Designing a minibinder against a bacterial GYD domain-containing protein

The target is a bacterial GYD domain-containing protein, and the sequence used here may be just one domain of it. The site is mostly helical, with a strip of leucines bordered by charged and polar side chains and a few loop residues.

Target sequence: MRYLLESPHTKEECLRELDEILEEGADVLNKFNWACASGEHTGYAIVDARDESEVLTMVPAFIRNKAKIIKLAQFTPEQIRSFH

Starting binder, 69 residues: NPEAGMSPEQRREYRKYQRDHRLLQRFMVSVLEMLEKEGYSPEEVADMRRKFERKMDELQALIEAVEAS

The binder lays two helices and their connecting loop against the target's leucines L15, L18, L22 and L29 and the surrounding surface. All structures and binding effects described here come from computation rather than measurement. Each variant is compared with the baseline, the best design up to that point.

Binding affinity following Y40->G, in the binder's loop, is predicted to be far lower. The tyrosine packs against the target's K11 and L15 and hydrogen bonds to the backbone of K11. With glycine, the complex cannot be modelled with confidence. Losing the side chain and loosening the loop probably both contribute.

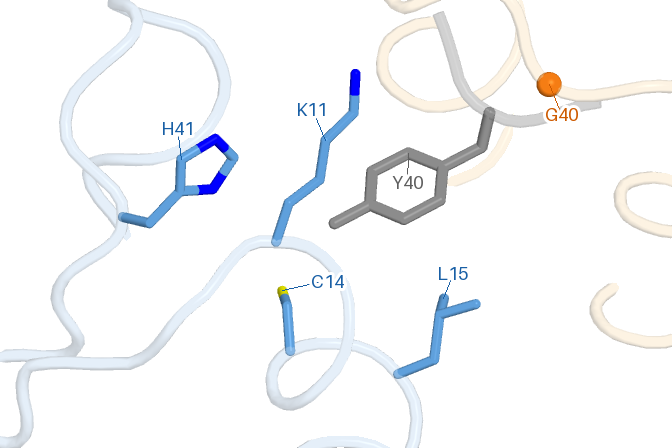
Y40->G beside target K11, C14, L15 and H41, with the old side chain in gray, the new in orange and target residues in blue. Here and below, any dashes link polar atoms that lie close in one sampled model; the discussion ignores those that don't recur across predictions.

The F27->K variant, altered in the first helix, has an estimated affinity above the baseline's. Phenylalanine rests on the target's L29 and N30. Lysine keeps both contacts and adds a hydrogen bond to the backbone of target F32, while binder V31 picks up target W34 and binder Y40 picks up target C14. A carbon chain with a polar tip seems to suit this partly polar spot. The change joins the baseline.

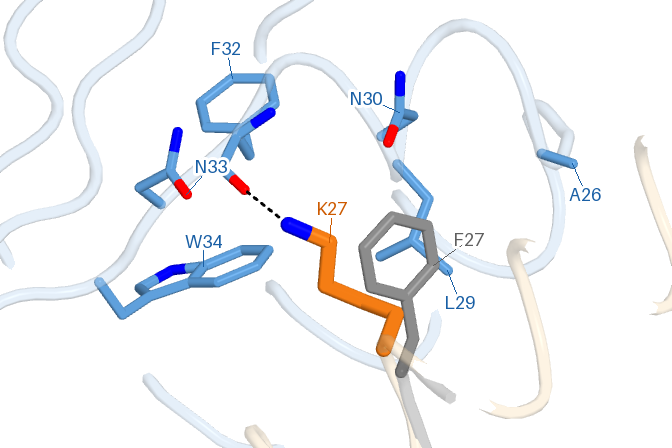
F27->K with target L29, N30, F32 and W34.

The K51->Y change, in the second helix, is predicted to hurt binding severely. Lysine lies against the target's D19 and forms a salt bridge with it, whereas the tyrosine variant yields no reliable bound structure. A bulky, neutral ring is presumably a poor substitute for a flexible positive partner to the aspartate.

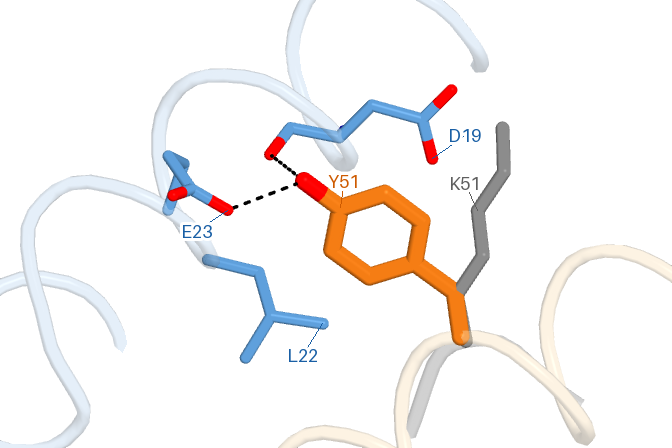
K51->Y with target D19, L22 and E23.

Computed affinity after E38->L, at the end of the first helix, comes out lower. Glutamate touches the target's C36 and H41 and has a backbone hydrogen bond with target K11. Leucine loses only H41 among these, but other contacts shift: binder Y40 leaves target C14, binder K55 loses its salt bridge to target E23, and binder L24 moves from target A26 to L29 and N30. The branched side chain may alter how the whole binder sits.

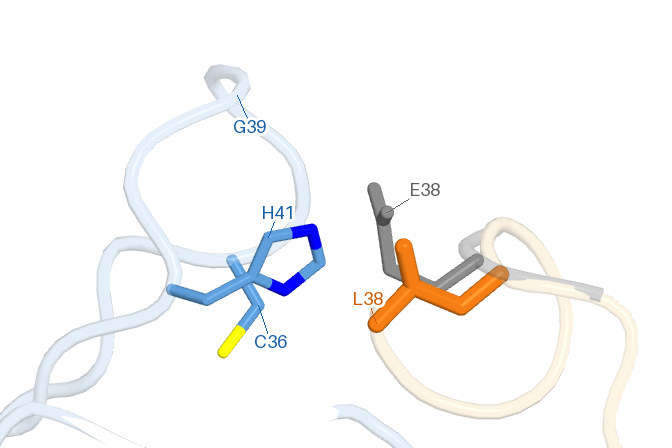
E38->L with target C36, G39 and H41.

The E44->D variant's affinity is estimated to be close to the baseline's. Both acids touch the target's L15 from the second helix, so the shorter side chain appears to serve equally well. The baseline keeps glutamate.

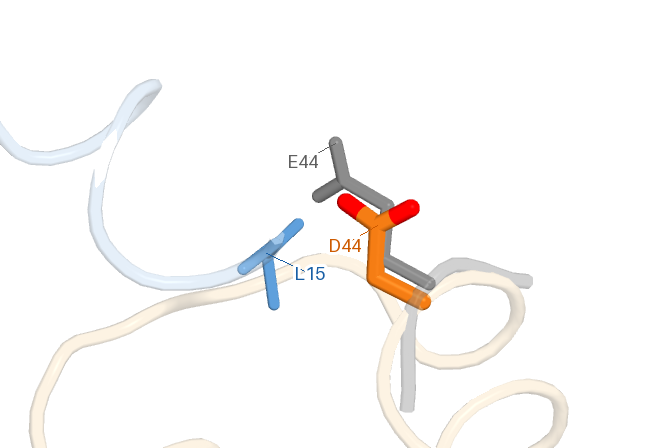
E44->D with target L15.

The L35->Y change, in the first helix, is expected to weaken binding greatly. Leucine packs against the target's L15, and tyrosine reaches L18 as well. However, binder V31 loses target W34 and binder Y40 loses target C14. The larger ring probably crowds this hydrophobic patch, showing that an added contact need not mean a better fit.

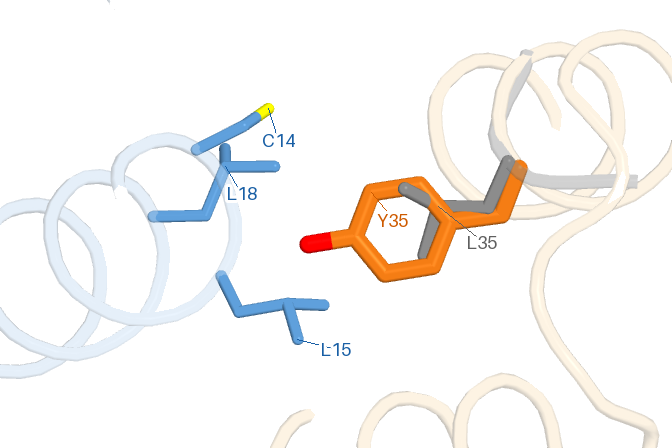
L35->Y with target C14, L15 and L18.

Affinity following Y40->L is predicted to be lower. In the current baseline, the tyrosine touches the target's K11, C14, L15 and H41 and hydrogen bonds to the K11 backbone. Leucine retains only L15, and a new contact between binder K37 and target A37 evidently does not compensate. Hydrophobicity alone seems unable to replace the ring's reach and its hydroxyl.

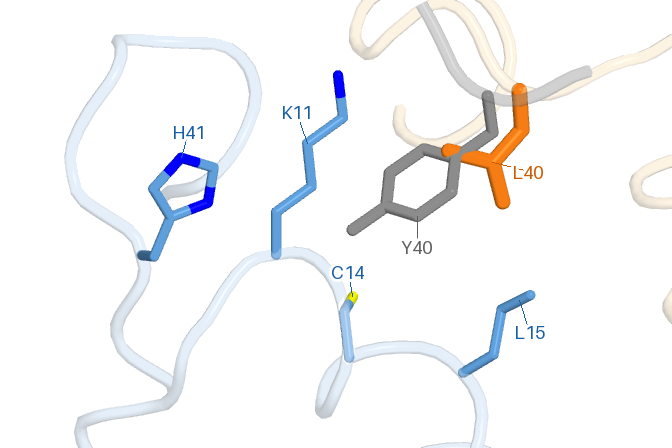
Y40->L with target K11, C14, L15 and H41.

The Y40->V variant's estimated affinity is below that of the baseline. Valine only grazes the target's L15 and gives up the tyrosine's other interactions. Binder E38 loses target H41, and binder D20 and L24 shift from target A26 toward N30. Glycine, leucine and valine all lack both the ring and the hydroxyl, so these variants cannot tell us which feature matters more.

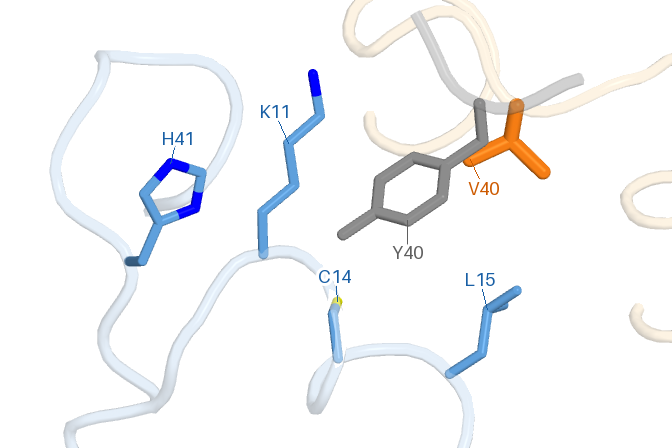
Y40->V with target K11, C14, L15 and H41.

The E38->K change is predicted to be neutral for binding. Lysine keeps the contact with target H41, drops C36, and hydrogen bonds to the target backbone at A35 and E40. The backbone bond to target K11 passes to binder G39. Since reversing the charge makes little difference, a negative charge seems unnecessary here. The baseline stays as it is.

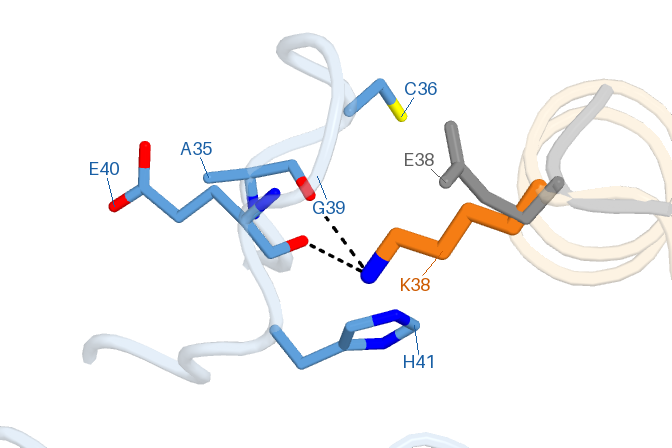
E38->K with target A35, C36, E40 and H41.

Modelled affinity after K55->R, in the second helix, is essentially unchanged. Arginine, like lysine, lies along the target's L22 and forms a salt bridge with E23. The two long, positive side chains appear interchangeable, and lysine is retained.

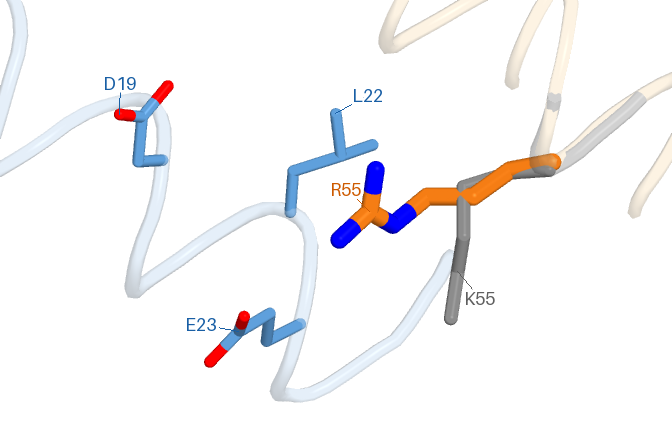
K55->R with target L22 and E23.

The R19->M variant is estimated to bind about as well as the baseline. Arginine, in the first helix, forms a salt bridge with the target's D27, while methionine makes no lasting contact. The bridge may be worth little because water competes for exposed charges, or because binder K16 also pairs with D27. The change is not carried forward.

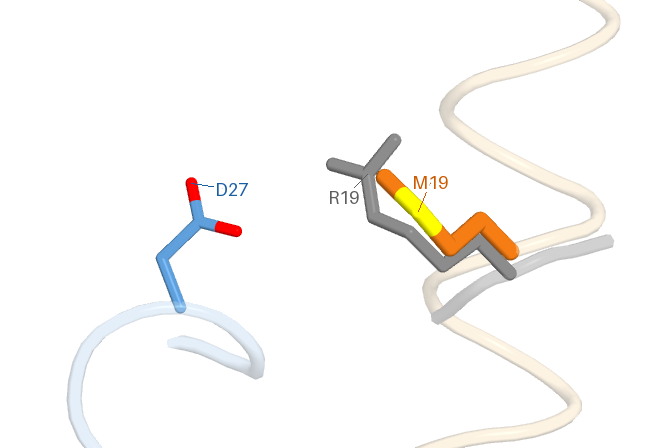
R19->M with target D27.

The L23->I change, in the first helix, is predicted to help binding. Leucine touches the target's N30, and isoleucine touches both N30 and A26, the latter a contact that binder L24 gives up. Branching nearer the backbone may fit this surface more snugly, though so small a trade does not fully explain the gain. This variant becomes the baseline.

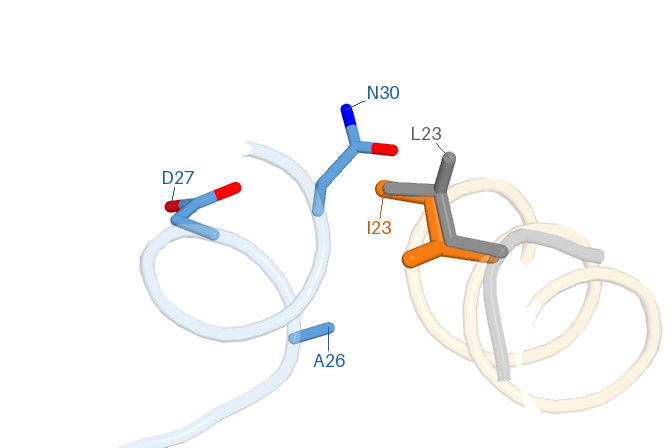
L23->I with target A26, D27 and N30.

Affinity following K55->S is computed to be about the same. Lysine packs against the target's L22 and E23 and forms a salt bridge with E23. Serine just brushes L22, while binder L24 regains target A26. Together with the arginine result, this suggests that the position is tolerant and its salt bridge dispensable. Lysine stays.

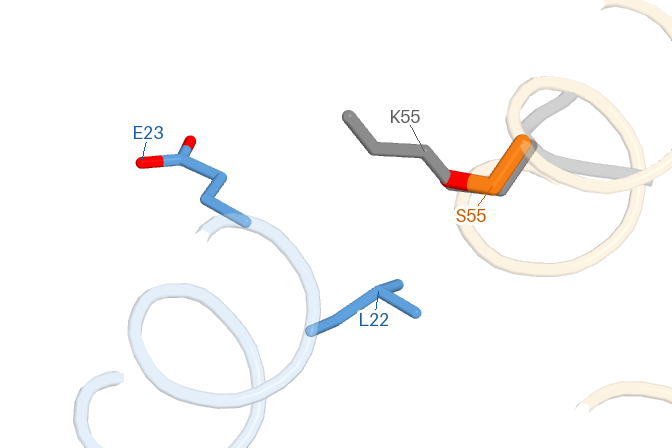
K55->S with target L22 and E23.

The E38->A variant's affinity is estimated to exceed the baseline's. Alanine keeps the glutamate's backbone hydrogen bond to target K11 and its contact with C36, but no longer reaches H41. Binder L24 regains target A26, and binder V31 loses target W34. Leucine kept the same local contacts yet fared worse, so these contacts do not explain the result. Perhaps a small, helix-favoring residue settles in easily, flexible glutamate and lysine are accommodated, and branched leucine gets in the way. Alanine enters the baseline.

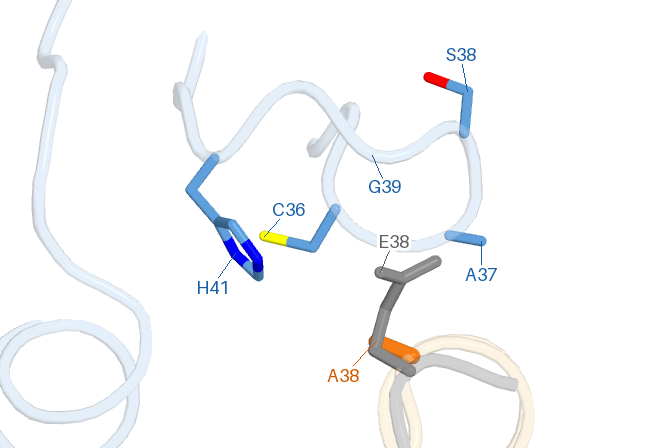
E38->A with target C36, A37 and H41.

The L59->T change, in the second helix, has little predicted effect on binding. Neither side chain makes a persistent contact with the target, which probably explains the tolerance, although binder L24 slips off target A26. The baseline keeps leucine.

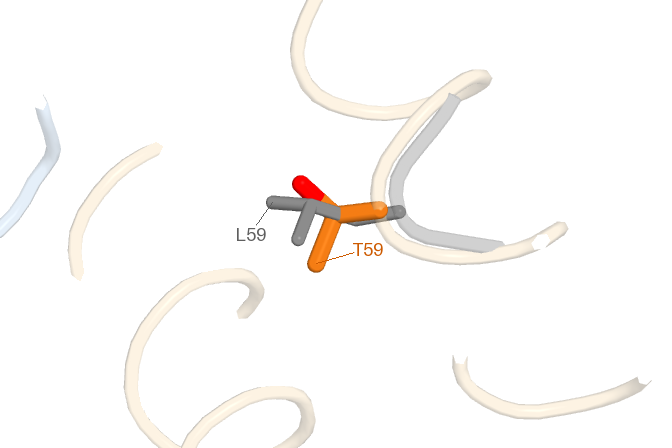
L59->T, with no target residue near enough to be drawn.

Predicted affinity following R26->A, in the binder's first helix, is roughly unchanged. Arginine hydrogen bonds to the target's N30, and alanine makes no stable contact. Binder K27 also loses its hydrogen bond to the target's F32 backbone, which cautions against crediting that bond alone for the earlier gain from F27->K. Arginine is retained.

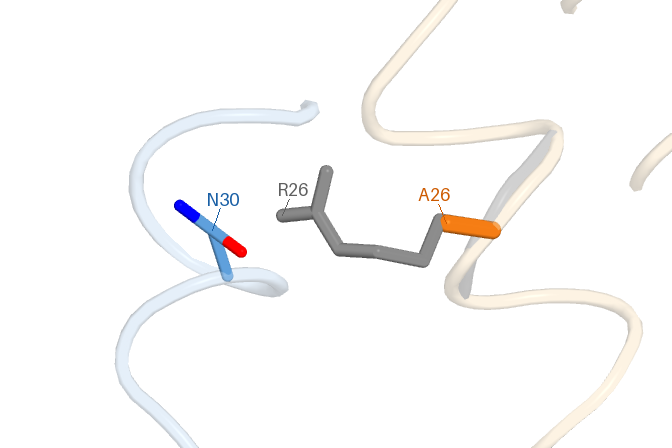
R26->A with target N30.

The best design overall combines F27->K, L23->I and E38->A. It is predicted to bind far better than the starting design, and its interface is modelled with confidence.

Final binder: NPEAGMSPEQRREYRKYQRDHRILQRKMVSVLEMLEKAGYSPEEVADMRRKFERKMDELQALIEAVEAS

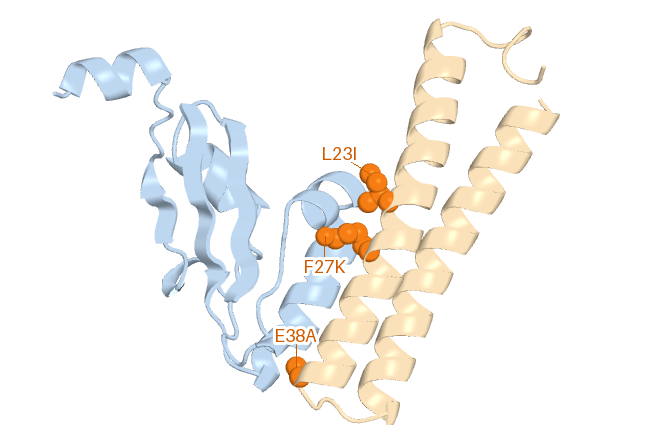
The final complex, with the target in pale blue, the binder in pale orange and side chains that differ from the start as orange spheres.

For this target, the predictions favor tyrosine at binder position 40, reaching target K11, C14 and L15, leucine at 35 against target L15 and L18, and lysine at 51 paired with target D19. Binder V31, M34, M48 and F52 supply further hydrophobic packing, though their importance is untested. Near target A26, L29 and N30, the predictions prefer isoleucine at binder position 23 and lysine at 27, and beside target C36 they prefer alanine at 38. Binder positions 19, 26, 44, 55 and 59 tolerate the substitutions tried, so not every salt bridge or hydrogen bond appears essential. The changes to avoid, by these predictions, are glycine or an aliphatic side chain at 40, tyrosine at 35 or 51, and leucine at 38.